Q: The target is a bacterial peptidase, with this sequence: MIQSFQHKGLRLFFENEDTAKLPAAHTNRIRNILTRLEFAKSLEDIGTPGSRLHSLSGKLKGFYAVNVSGNWRIIFRFEHGNAYDVDYLDYH

The starting nanobody is: QLQLVESGGGLVQAGGSMRLSCAASRNTLIGVMGWHRQAPGKQRELVAKISDVKTFYADSVKGRFTISRDNTKNTVYLQMNSLKVEDTAVYYCAAYSLLDLRYYWGQGTQVTVSS

Computed backbone of the complex, before any changes:
Amino acid sequence: MIQSFQHKGLRLFFENEDTAKLPAAHTNRIRNILTRLEFAKSLEDIGTPGSRLHSLSGKLKGFYAVNVSGNWRIIFRFEHGNAYDVDYLDYH
Amino acid sequence: QLQLVESGGGLVQAGGSMRLSCAASRNTLIGVMGWHRQAPGKQRELVAKISDVKTFYADSVKGRFTISRDNTKNTVYLQMNSLKVEDTAVYYCAAYSLLDLRYYWGQGTQVTVSS
Repeated sequence: MIQSFQHKGLRLFFENEDTAKLPAAHTNRIRNILTRLEFAKSLEDIGTPGSRLHSLSGKLKGFYAVNVSGNWRIIFRFEHGNAYDVDYLDYH
Repeated sequence: QLQLVESGGGLVQAGGSMRLSCAASRNTLIGVMGWHRQAPGKQRELVAKISDVKTFYADSVKGRFTISRDNTKNTVYLQMNSLKVEDTAVYYCAAYSLLDLRYYWGQGTQVTVSS
């Protein structure tokens, strides 16, 4: 289950359906990813074909990423079936 | 559209106990139910969540609060023991619908803990 967000716009969308801080073209993809994070028991439940689930390195060591669209990604830490520090960013 | 109705709030002395209940208005595919709270001047915070397979508690309530769910009645409960003045807040029921892929919220119930 999702426990915390770094991105306030994701939190407002997840909790209140408030899309004001997110691109309209991405909201359906983001909703599906957040739903998977909410119900995931393991990383296998988050990774789908085309999501490109992978671990990050360097400054983002300890995070996983899934693709939203183009260079945009949802990143998160994942421990014991819980997602933490969920963020939404443009990653080149 | 899913409606959530909270009950059981009110005034209680510190060290006391209280049980909150929340019923969903229809037999919707509800994957997660939970409780959030909002104290005056603060952001709404997660208190506890429950799914078919796991529970979560905020650190501030671990060992004092217990969440449980009756799926036959689409009802979630929050048993609050060893209440503190800092537990004073409006408590909101929340449910995540797998049909609509979104959270629904109750109107809230006031819990006031007096010293």

A: All structures and effects on binding described here are computed, and none is measured.

Q: Numbering sequentially along each chain, the first candidate changes the binder's Lys49 to Val in CDR2. What happens?

A: Lys49 rests against the target's Met1, hydrogen-bonds to the Ile2 backbone and forms a salt bridge with Glu38. The mutation is computed to be strongly unfavorable, and no reliable pose emerges. Valine is short and uncharged, so losing those polar links is the likely cause.

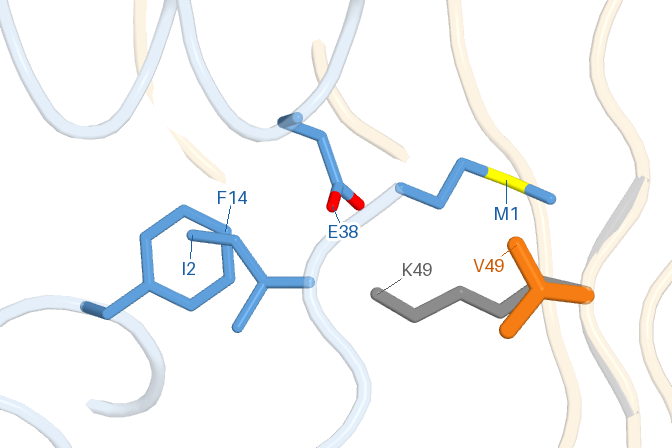
Lys49 to Val, overlaid on the earlier pose, with the old side chain gray, the new one orange, and target Met1, Ile2, Phe14 and Glu38 blue. Here and below, any dashes link polar atoms that lie close in one sampled model; the text goes by what most predictions agree on, which may be fewer bonds.

Q: What about Phe56 to Arg, also in CDR2?

A: Phe56 lies against the target's Gln3. This change is computed to be unfavorable. The binder's placement becomes uncertain, perhaps because a flexible, charged chain replaces a flat packing surface.

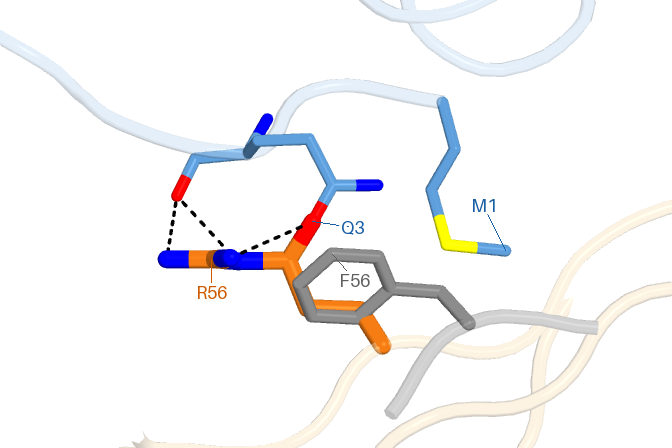
Phe56 to Arg, with target Met1 and Gln3.

Q: And its neighbor, Thr55 to Leu?

A: Thr55 only grazes the target's Met1, and the swap is computed to be neutral, so the starting design remains the current lead. Leucine makes the same glancing contact, apparently finding little to cover. Binder Lys54 trades its hydrogen bond to target Gly81 for packing.

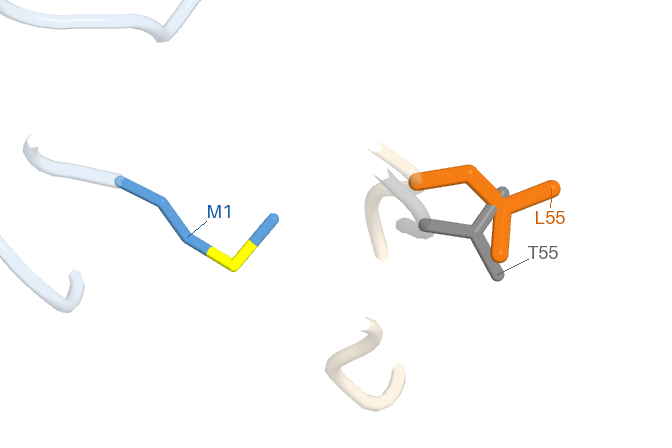
Thr55 to Leu, with target Met1.

Q: How do Leu29 to Asp and Val32 to Met fare together in CDR1?

A: Leu29 has no lasting target contact, while Val32 sits against the target's Met1, Glu38 and Phe39. The pair is computed to be favorable and becomes the current lead. Asp29 also makes no lasting contact, and Met32 keeps valine's partners. The longer, pliable methionine may fill that space better, but neither mutation is tested alone.

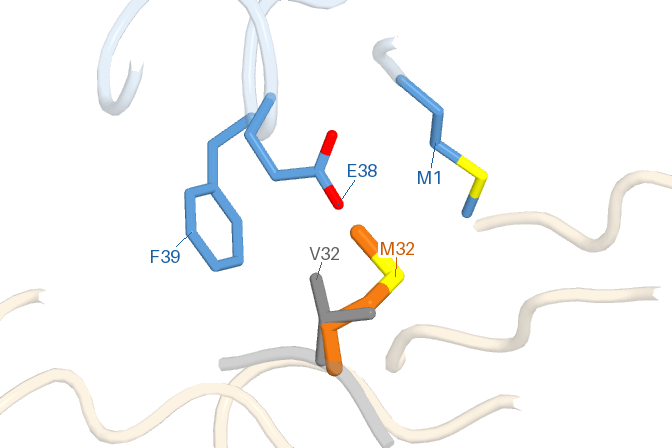
Val32 to Met, with target Met1, Glu38 and Phe39.

Q: What does Ser97 to Thr do in CDR3?

A: Ser97 does not consistently touch the target. The computed effect is neutral, and serine stays. Threonine is likewise uninvolved, which may explain the tolerance, although binder Tyr96 gains packing against target Phe14.

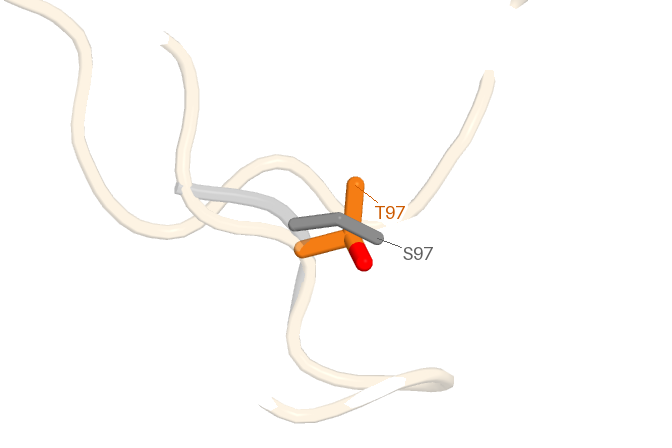
Ser97 to Thr, with no target residue near enough to draw.

Q: What if the binder's Phe56 goes to Tyr?

A: The original ring leans on target Gln3, and this mutation too is computed to be neutral, leaving the current lead unchanged. Tyrosine preserves the contact, suggesting that the ring does the work and the hydroxyl adds little.

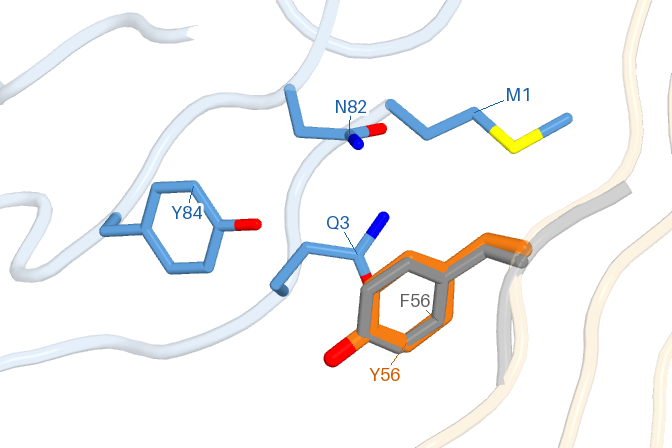
Phe56 to Tyr, with target Met1, Gln3, Asn82 and Tyr84.

Q: How about Met32 to Trp in CDR1?

A: Met32 nestles among the target's Met1, Glu38 and Phe39. Tryptophan there is computed to be highly unfavorable, with no dependable pose. Its rigid double ring is probably too bulky for a space that accepts valine or methionine.

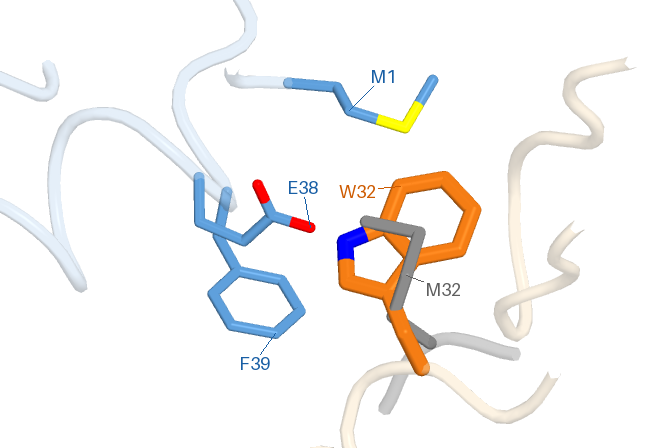
Met32 to Trp, with target Met1, Glu38 and Phe39.

Q: And Tyr103 to Trp in CDR3?

A: Tyr103 contacts the target's Phe14 and Glu38, hydrogen-bonding to the latter. Computed to be favorable, this mutation joins the current lead. Trp103 hydrogen-bonds to the backbone of target Phe14, lies against Glu17 and bonds to it through its own backbone.

Nearby, binder Met32 exchanges target Met1 for Phe14. Framework His36 gains a hydrogen bond to the target's Glu15 backbone, and the backbone of framework Arg44 gains one to target Asn16. Arg44 loses a salt bridge to Glu15, and binder Arg102 loses its packing on Glu17. The indole, a broad ring with a hydrogen-bond donor, may seat the binder better along this helix and the adjoining loop.

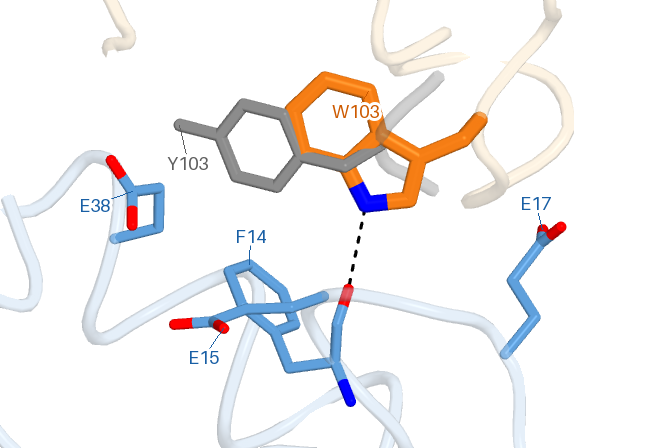
Tyr103 to Trp, with target Phe14, Glu15, Glu17 and Glu38.

Q: What comes of combining Met32 to Gly with Phe56 to Arg in the binder?

A: Met32 now touches the target's Phe14, Glu38 and Phe39, and Phe56 its Gln3. This candidate is computed to be strongly unfavorable. Gly32 merely brushes Phe39, while Arg56 packs against Gln3 and bonds to its backbone. Binder His36 and Leu46 lose contacts with target Glu15, and binder Thr55 loses its backbone bond to Gln3. Glycine probably leaves a cavity, but Arg56 is unfavorable alone in an earlier candidate, so both may contribute.

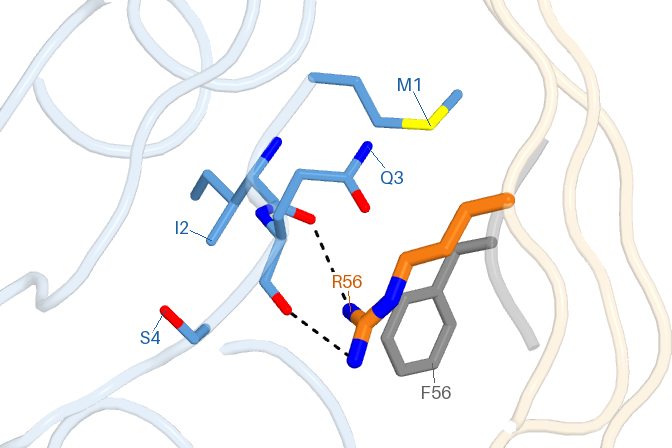
Phe56 to Arg, with target Met1, Ile2, Gln3 and Ser4.

Q: What about Val53 to Asp in CDR2?

A: Val53 touches target Lys41 in the starting design but has no stable contact in the current lead. The mutation is computed to be favorable and is carried forward. Asp53 has no stable partner either. Framework Trp105 switches from hydrogen bonding to packing with target Glu17, and framework Arg44 loses a hydrogen bond to target Asn16. These contacts do not explain the gain.

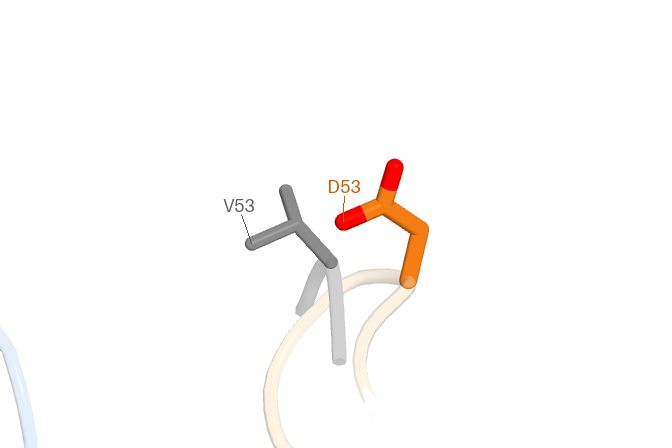
Val53 to Asp, with no target residue near enough to draw.

Q: Next to it, how does Lys54 to Trp fare?

A: Lys54 lies along the target's Met1, Gly81 and Asn82. Its replacement is computed to be very unfavorable, and the complex has no trustworthy pose. A slender, flexible chain may fit here where a wide ring cannot.

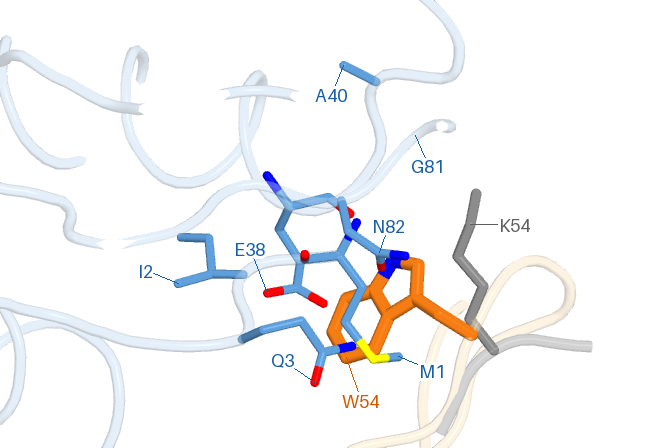
Lys54 to Trp, overlaid on the earlier pose, with target residues including Met1, Gly81 and Asn82.

Q: And Gly31 to Ala in CDR1, together with Lys54 to Gly?

A: Gly31 just reaches target Phe39, while Lys54 covers target Met1, Gly81 and Asn82. Together the mutations are computed to be strongly unfavorable, again without a reliable pose. Losing lysine's packing is a plausible cause, though the added methyl at position 31 could also interfere.

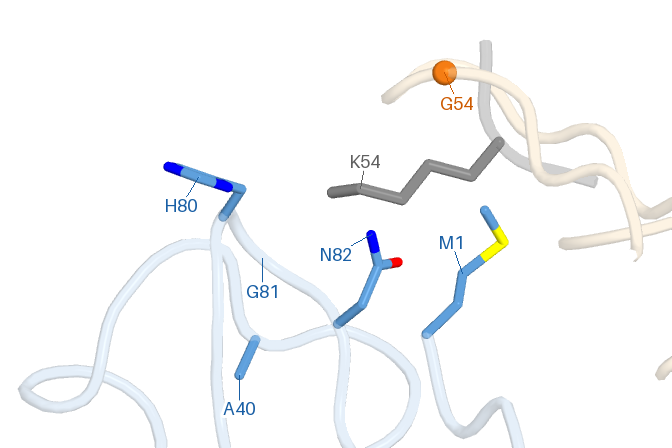
Lys54 to Gly, with target Met1, Ala40, His80, Gly81 and Asn82.

Q: What happens with Lys49 to Trp in CDR2?

A: Lys49 still engages the target's Met1, Ile2 backbone and Glu38. Tryptophan is computed to be highly unfavorable, leaving the binder's placement unresolved. Since small and large hydrophobic replacements both fare badly, the site probably needs lysine's charged, hydrogen-bonding tip.

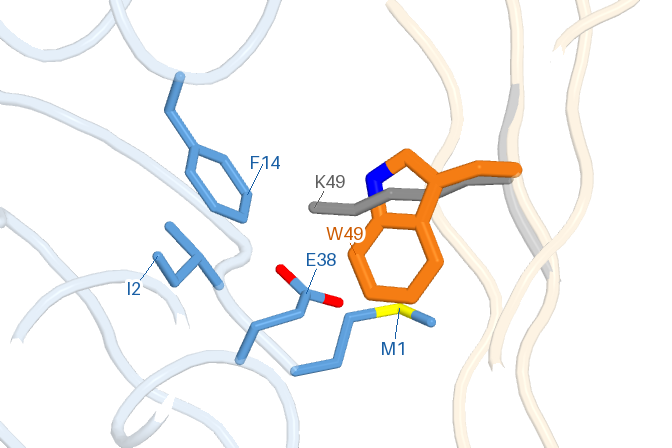
Lys49 to Trp, overlaid on the earlier pose, with target Met1, Ile2, Phe14 and Glu38.

Q: How does Phe56 to Val compare with the current lead?

A: The binder's Phe56 rests on target Gln3, and valine is computed to be strongly unfavorable. It touches both Met1 and Gln3 of the target, yet binder Thr55 loses its backbone hydrogen bond to Gln3. A short, branched side chain may hold this stretch in place less well than a ring.

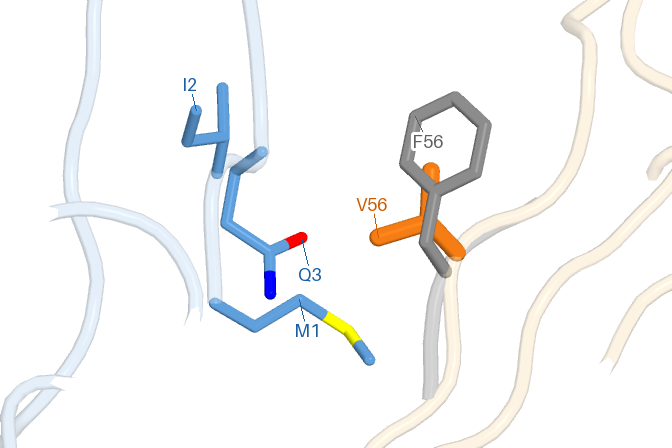
Phe56 to Val, with target Met1, Ile2 and Gln3.

Q: And Phe56 to Gln?

A: This also removes the ring from beside target Gln3, and it is computed to be unfavorable. Gln56 keeps that contact, while binder Trp105 loses its packing against target Glu17. With tyrosine tolerated and arginine, valine and glutamine all costly, an aromatic face seems to be what matters.

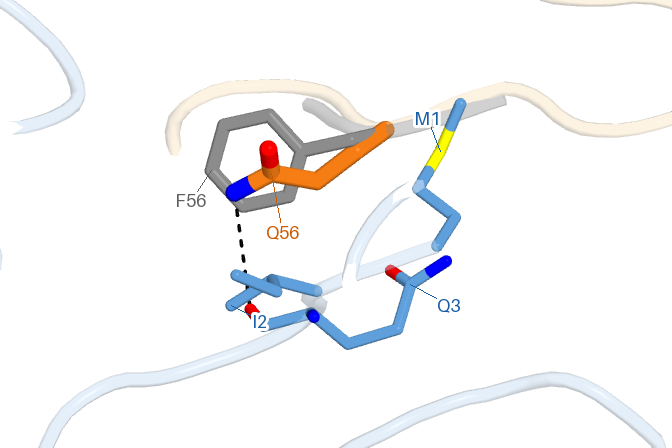
Phe56 to Gln, with target Met1, Ile2 and Gln3.

Q: What does Leu101 to Glu do in CDR3?

A: Leu101 presses against Arg31 in a target helix. The computed effect is strongly unfavorable. Despite its opposite charge, Glu101 makes no lasting contact. Binder Met32 and Tyr96 also lose their packing on target Phe14, and Tyr96 its hydrogen bond to target Thr35. Leucine probably uses arginine's hydrocarbon stem as a packing surface, steadying the surrounding interface.

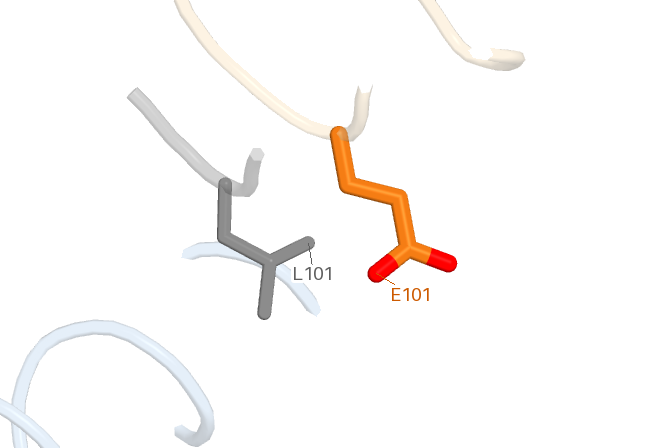
Leu101 to Glu, with the old binder overlaid on the new pose and no target residue near enough to draw.

Q: What about Ile50 to Trp in CDR2 with Trp103 to Lys in CDR3?

A: Ile50 skims target Met1, while Trp103 hydrogen-bonds with the target's Phe14 and Glu17 and covers Glu15 and Glu17. The combination is computed to be very unfavorable. Trp50 still only skims Met1. Lys103 keeps the Glu17 contacts but bonds to the backbone of Glu15 instead of Phe14. Binder Met32 and Tyr96 come away from Phe14, and Met32 from target Glu38, though binder Asp52 gains a salt bridge to target Lys41. Losing the ring at 103 may loosen the packing, but the mutations' effects cannot be separated.

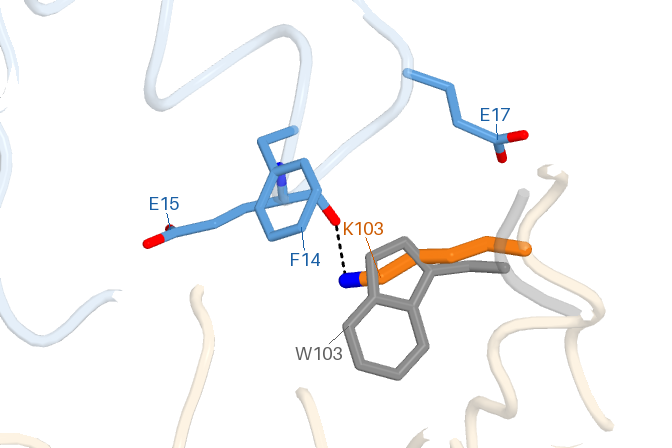
Trp103 to Lys, with target Phe14, Glu15 and Glu17.

Q: How does Arg102 to Lys fare in CDR3?

A: Arg102 has only marginal contact with target Glu17. The exchange is computed to be neutral, so arginine stays. Lysine keeps the charge and the faint contact, which likely explains why little changes.

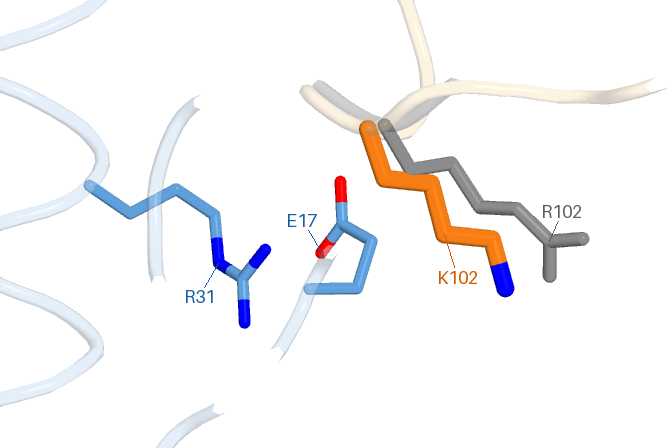
Arg102 to Lys, with target Glu17 and Arg31.

Q: Which design ranks best overall?

A: It carries Leu29 to Asp, Val32 to Met, Val53 to Asp and Tyr103 to Trp, and its binding is computed to be far more favorable than the starting design's, with a confidently predicted interface. Its sequence is: QLQLVESGGGLVQAGGSMRLSCAASRNTDIGMMGWHRQAPGKQRELVAKISDDKTFYADSVKGRFTISRDNTKNTVYLQMNSLKVEDTAVYYCAAYSLLDLRWYWGQGTQVTVSS

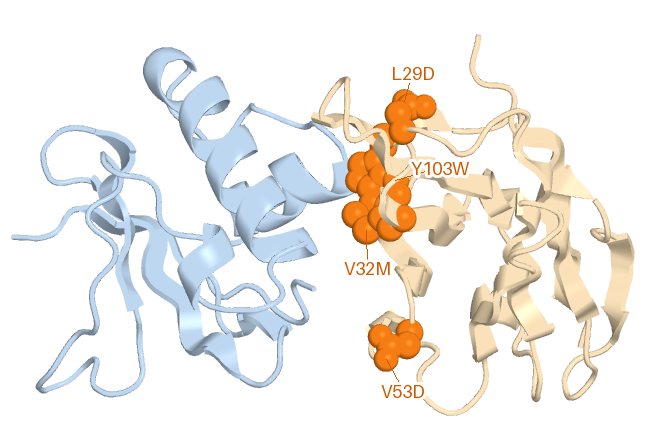
The whole final complex, with the target pale blue, the binder pale orange and side chains that differ from the start as orange spheres.

Q: What does this target want from a binder?

A: Around the target's N-terminus, the predictions favor lysine at binder position 49 to reach target Ile2 and Glu38, lysine at 54 along target Met1, Gly81 and Asn82, and phenylalanine or tyrosine at 56 against target Gln3.

On the target's helices, they favor a medium-sized hydrophobic residue such as methionine at binder position 32, leucine at 101 against target Arg31, and tryptophan at 103 beside target Phe14 through Glu17. Binder Tyr96 and Leu98 cover target Phe39, and framework residues line target Glu15 through Glu17, though none of these binder residues is varied.

Binder positions 55, 97 and 102 tolerate the substitutions tried, and aspartate is favored at 53 without a clear structural reason. The predictions argue against replacing either key lysine, crowding or probably emptying position 32, removing the ring at 56, or putting an acid at 101 simply because a target arginine is nearby.